# Minibinder substitutions against an Immunity protein 52 domain-containing protein

An exposed strand edge poses a mixed chemical problem: its backbone needs hydrogen-bond partners, while the hydrophobic side chains around it need cover from water. The site on this Immunity protein 52 domain-containing protein presented such an edge, which a 69-residue minibinder met with its third strand and neighbouring helices. All structures and binding outcomes here were computed, and none came from an assay.

Target sequence: MSITNPQVIDIWVIPTWEPSNIVLIISDHLEWGDKAQQGEHLQLLQDKINTYVAFIESGEIYTEIPGALGKSPLIRINGLYELPEQGEFFIDRAAEVLKEVGIRLEFVLDENETIRNM

Starting binder: SETPLEKFMRFILRQLIGSGWRILELRVEQLAPGIYLVRFVVRAKDDPERIVPDELEVGLNPELARASQ

In silico complex, binder last:
């Protein structure tokens, strides 16, 4: 489930206070570890992002989520662990590329005071 | 008191509204399989009289919804 299953959209959200936006959330529960583990983690993240982008660009998002029609997509990665330097670079570059096709990308560290993993 | 699903939705809401708001109430209604309406009330931390009820729609894939139980 989550980042380890690249074929699945984890979560989508339509906030009423931002009615022009739809947020597609990737749940990233993995620790970053050593360099080899970081590389594997980034590959999983790239695959997951590619799935989300395909979901949006194919139009499947509008058949699965009718309320998404006319809304601006944001892909948000909710991570349990801080990005390593390579992760920060990856996200920055991916966000630049996706912006060119009208898709925003961002990473958010789970900083809730109590509950983290569901 | 708070169910695992409510805790999960509180986490999602926390990430969306930013640190300037305190969540006073949160309730979850299932609209359809994997589709939820989250109704909540928040209060501005810098203005205790500013209390805002609002809502959001959340979709979860079935595996994630089950794990949040």
């Amino acid at each position: 489930m989550s980042i380890t299953n690249p074929q699945v959209i984890d979560i989508w959200v339509i906030p009423t206070w931002e009615p022009s936006n739809i947020v597609l959330i990737i749940s990233d529960h993995l620790e970053w570890g050593d360099k080899a583990q970081q590389g594997e983690h980034l590959q999983l993240l790239q695959d997951k992002i590619n799935t989300y982008v395909a979901f949006i660009e194919s139009g499947e998002i509008y058949t699965e989520i009718p309320g998404a029609l006319g809304k601006s997509p944001l892909i948000r990665i909710n991570g349990l662990y801080e990005l390593p330097e390579q992760g920060e670079f990856f996200i920055d570059r991916a966000a630049e590329v996706l912006k060119e096709v009208g898709i925003r990308l961002e990473f958010v560290l789970d900083e809730n005071e109590t509950i983290r993993n569901m | 008191s708070e169910t695992p699903l409510e805790k999960f939705m509180r986490f999602i809401l926390r990430q969306l509204i930013g640190s300037g708001w305190r969540i006073l109430e949160l309730r979850v209604e299932q609209l359809a399989p994997g589709i939820y309406l989250v109704r909540f009330v928040v209060r501005a931390k810098d203005d205790p009289e500013r209390i805002v009820p609002d809502e959001l729609e959340v979709g979860l894939n079935p595996e994630l919804a089950r794990a949040s139980q």

Each design was made from, and compared with, the best binder so far, called the template.

## 1. L60F

Binder L60, in strand 3, rested against target I11. The L60F substitution compromised predicted affinity. Phenylalanine still reached I11, but binder N61 lost a hydrogen bond to the backbone of target D10, suggesting that the larger ring disturbed the adjoining loop. Leucine stayed.

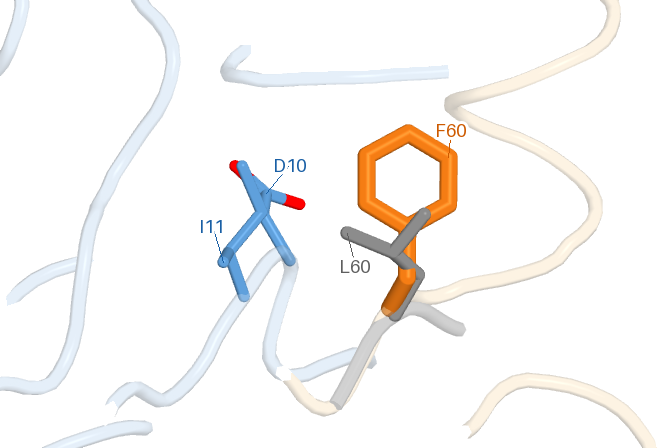
L60F beside target D10 and I11, with the old side chain gray, the new one orange and target residues blue. In every panel, a dashed line is a polar contact in that particular model; the discussion ignores those that don't recur across predictions.

## 2. L13M

In helix 1, binder L13 only grazed target W17. L13M made for a worse binder in the prediction and was dropped. Methionine touched W17 just as lightly, so the contacts did not explain the loss.

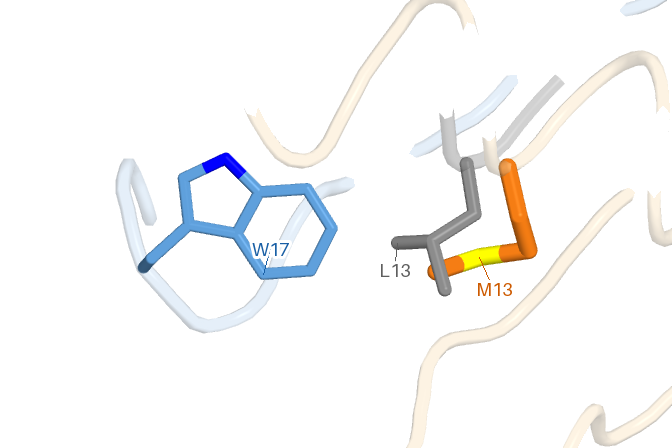
L13M near target W17.

## 3. I17L

The next substitution was I17L, at a helix 1 residue that leaned on target W17. Predicted affinity was maintained, and the template stood. Leucine had no steady target contact, and binder E63 left target M1, so neither contact appeared essential.

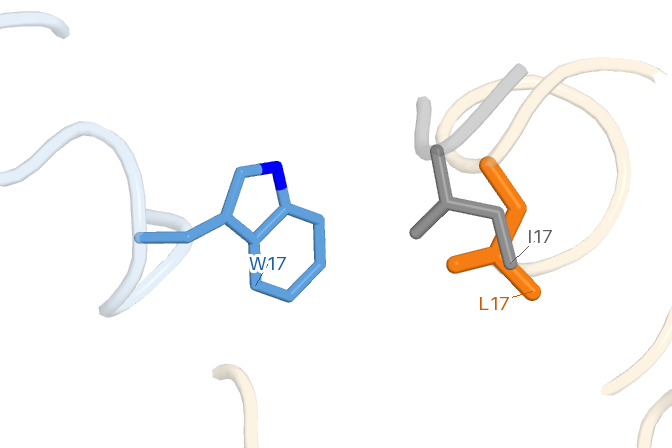
I17L with target W17.

## 4. E57I

Binder E57, in strand 3, lay against target W12 and paired its backbone with target I14. The E57I substitution spared modelled affinity and was not adopted. Isoleucine preserved both interactions, which suggested that the charge mattered little here.

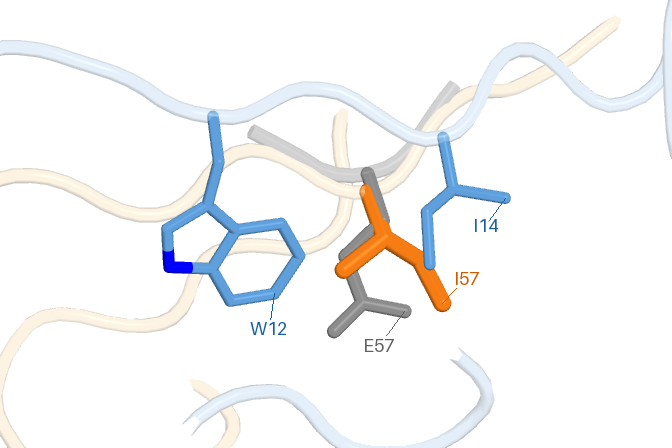
E57I beside target W12 and I14.

## 5. F11R

Binder F11, in helix 1, held its ring against target N78 and D110. F11R made for a better predicted binder and became the template. Arginine formed a salt bridge with D110, and binder E55 gained backbone pairing with target T16. A polar partner probably suited the carboxylate better than a ring that offered no conventional hydrogen bond.

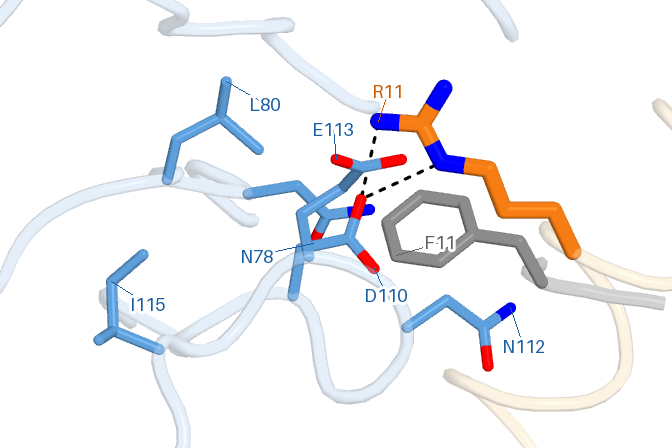
F11R among target residues including N78, D110 and E113.

## 6. E55F and G59S

This design combined E55F and G59S in strand 3. Binder E55 had touched and hydrogen-bonded to target T16, while binder G59 had paired with the backbone of target W12. Computed affinity worsened, and neither substitution was kept.

F55 still touched T16 but lost backbone pairing with it, and S59 added a hydrogen bond and packing with W12. Binder E57 lost target W12 and I14, and binder V58 lost target V13. The loosened strand probably outweighed contacts gained by helix 1, although neither substitution could be blamed alone.

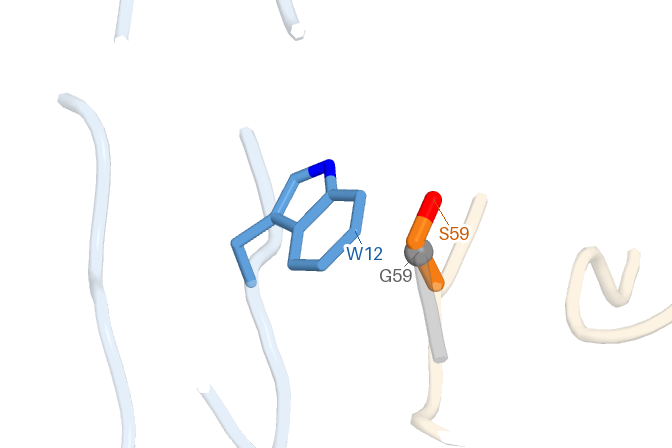
G59S beside target W12.

## 7. L16Y

In the template, L16 of helix 1 contacted target V13. The L16Y substitution compromised expected affinity, so leucine remained. Tyrosine reached target P15, W17, V23 and R76 and hydrogen-bonded to target E18, but it left V13, and binder E63 lost target M1. The bulkier, more polar side chain may have fitted poorly despite its wider reach.

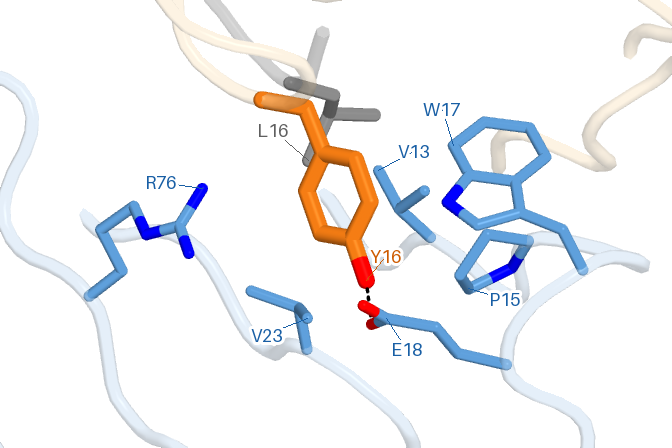
L16Y among target V13, P15, W17, E18, V23 and R76.

## 8. E55S

Binder E55 sat against target T16 and held it through backbone hydrogen bonds. E55S made for a better binder in the model and was carried forward. Serine kept those bonds while giving up the packing. A small polar residue may have fitted this end of the strand more easily than glutamate or the phenylalanine of design 6.

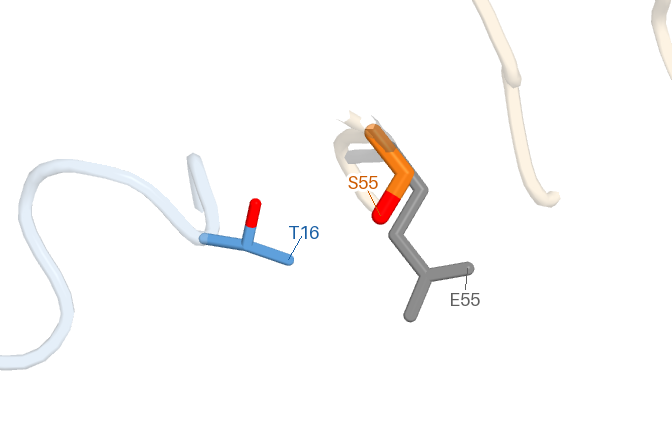
E55S next to target T16.

## 9. F8E

F8E replaced a helix 1 ring that covered target I11. Computed affinity was maintained, and the template kept phenylalanine. Glutamate only brushed I11, so the ring seemed dispensable, perhaps because binder L60 and L64 also covered that residue.

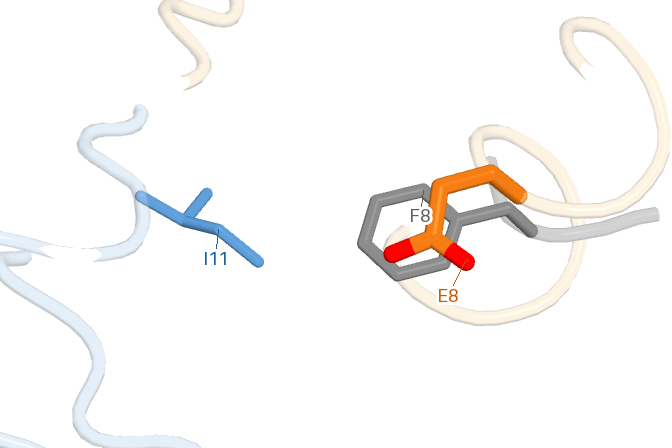
F8E near target I11.

## 10. L56M

Binder L56, in strand 3, nestled against target V13 and W17. The L56M substitution boosted predicted affinity and entered the template. Methionine kept both partners, while binder L13 and L16 gained contact with W17, and L16 also with target V23. Binder R22 lost target M118. The flexible, unbranched side chain may have let helix 1 settle onto the hydrophobic patch.

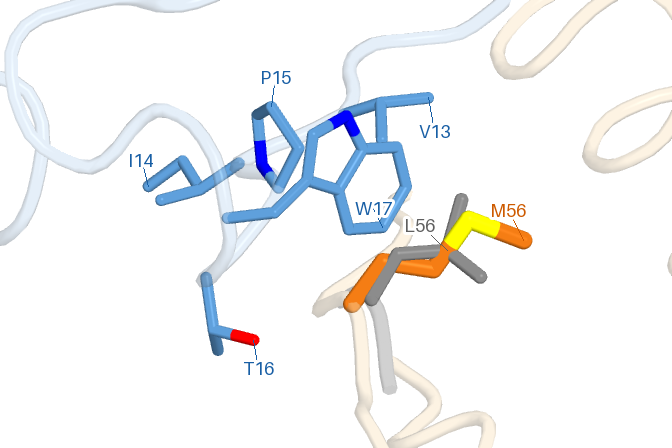
L56M along target V13 to W17.

## 11. I12Y

Binder I12, in helix 1, lightly touched target I11, V13 and I25. I12Y made for a far worse predicted binder and was discarded. Tyrosine pressed against I11 and I25, while binder L16 lost target W17. The ring was probably too large for the space and displaced the helix, so light contact had been a poor guide to spare room.

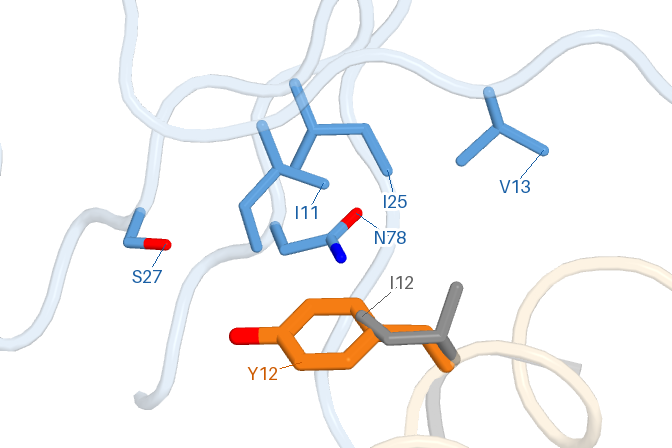
I12Y among target I11, V13, I25, S27 and N78.

## 12. Q15L

Q15L altered a helix 1 residue that touched and hydrogen-bonded to target N78 and D110, with a backbone hydrogen bond to target R76. Modelled affinity was maintained, leaving the template as it was. Leucine lay against N78 and D110 without any of those bonds. They may have offered little net gain, since polar groups must shed water to form them.

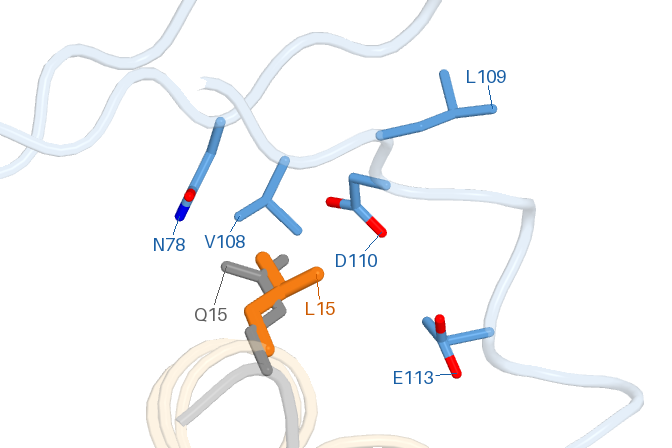
Q15L with target N78, V108, L109, D110 and E113.

## 13. Q15N and S68L

Q15N shortened the same binder glutamine, which engaged target R76, N78 and D110, while S68L changed a helix 2 residue with no lasting target contact. Together the substitutions boosted predicted affinity, and both were kept.

N15 retained the backbone bond to R76 and lay against N78 and D110 without hydrogen-bonding to them, while L68 found no steady partner. Binder I12 gained target I25, whereas binder L13 and L64 lost target W17 and D10, respectively. Helix 1 may have seated better, but neither substitution was tested alone.

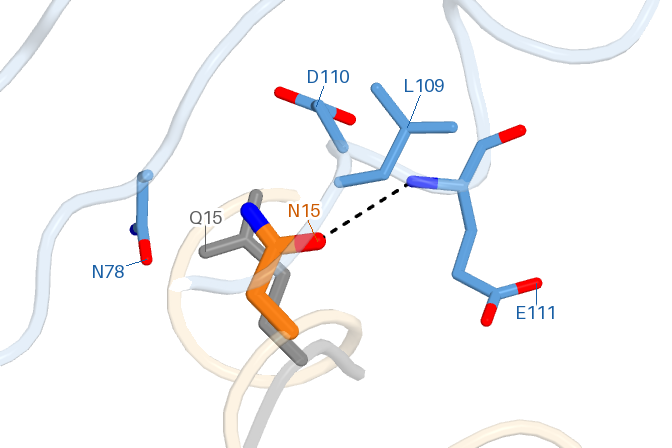
Q15N with target N78, L109, D110 and E111.

## 14. R14K

Binder R14, in helix 1, had no persistent contact with the target. R14K made for an essentially unchanged binder in the prediction and was not retained. Lysine likewise found no partner, consistent with a conservative exchange outside the interface.

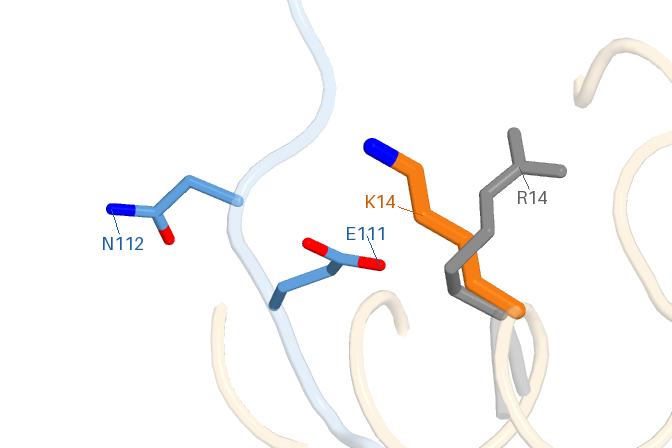
R14K with target E111 and N112.

## 15. R11H

R11H replaced the helix 1 arginine that formed a salt bridge with target D110. Expected affinity was maintained, and arginine stayed. Histidine hydrogen-bonded to D110 and touched target N112, while binder N15 lost target N78. Taken with design 5, this suggested that a polar partner for D110 mattered more than a full positive charge.

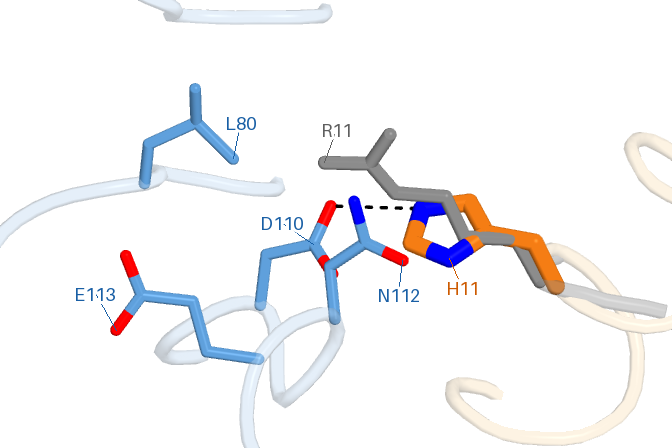
R11H among target L80, D110, N112 and E113.

## 16. M56I

Binder M56, in strand 3, contacted target V13 and W17. The M56I substitution compromised computed affinity, and methionine stayed. Isoleucine kept both contacts and added target P15, but binder L16 lost target W17 and V23, and binder N15 lost its backbone bond to target R76. As with leucine, a branched side chain here may have hindered the seating of helix 1.

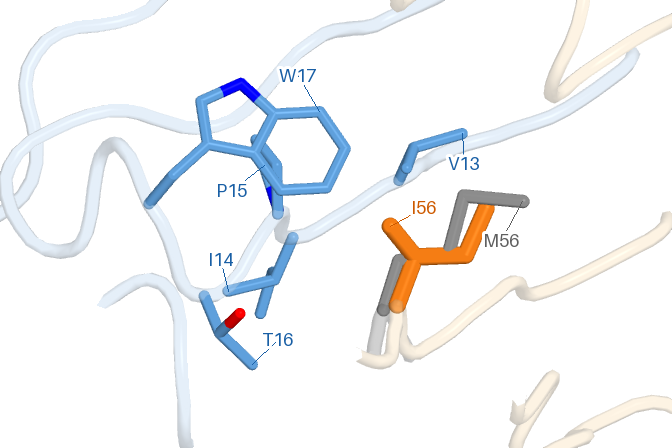
M56I along target V13 to W17.

## The final design

The best design overall was design 13, which carried F11R, Q15N, E55S, L56M and S68L. It was predicted to bind far better than the starting binder, and its interface was modelled with confidence.

Final binder: SETPLEKFMRRILRNLIGSGWRILELRVEQLAPGIYLVRFVVRAKDDPERIVPDSMEVGLNPELARALQ

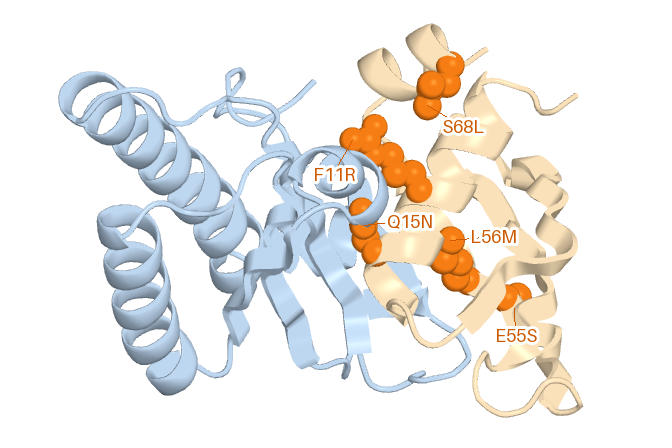
The final complex, with the target pale blue, the binder pale orange and side chains that differ from the start as orange spheres.

## What the target wanted from a binder

The predictions favored continuous strand pairing, with the backbones of binder positions 55, 57, 59 and 61 bonded to target T16, I14, W12 and D10, respectively. Along this stretch they preferred a small polar serine at 55, unbranched methionine at 56 against target V13 and W17, and leucine over phenylalanine at 60 against target I11.

In binder helix 1, they favored medium-sized aliphatic residues facing the hydrophobic patch, with I12 against target I25 and L16 against target V13, W17 and V23. Position 11 did best with a polar partner for target D110, either arginine or histidine. Asparagine at 15 was favored together with leucine at 68, while binder positions 8, 14, 17 and 57 tolerated the substitutions tried.

The predictions argued against adding aromatic bulk at binder positions 16, 60 and above all 12, and against methionine at 13, branching at 56 and the pairing of F55 with S59. Extra local contacts were a poor trade when they came with looser strand pairing or drew helix 1 away from target W17.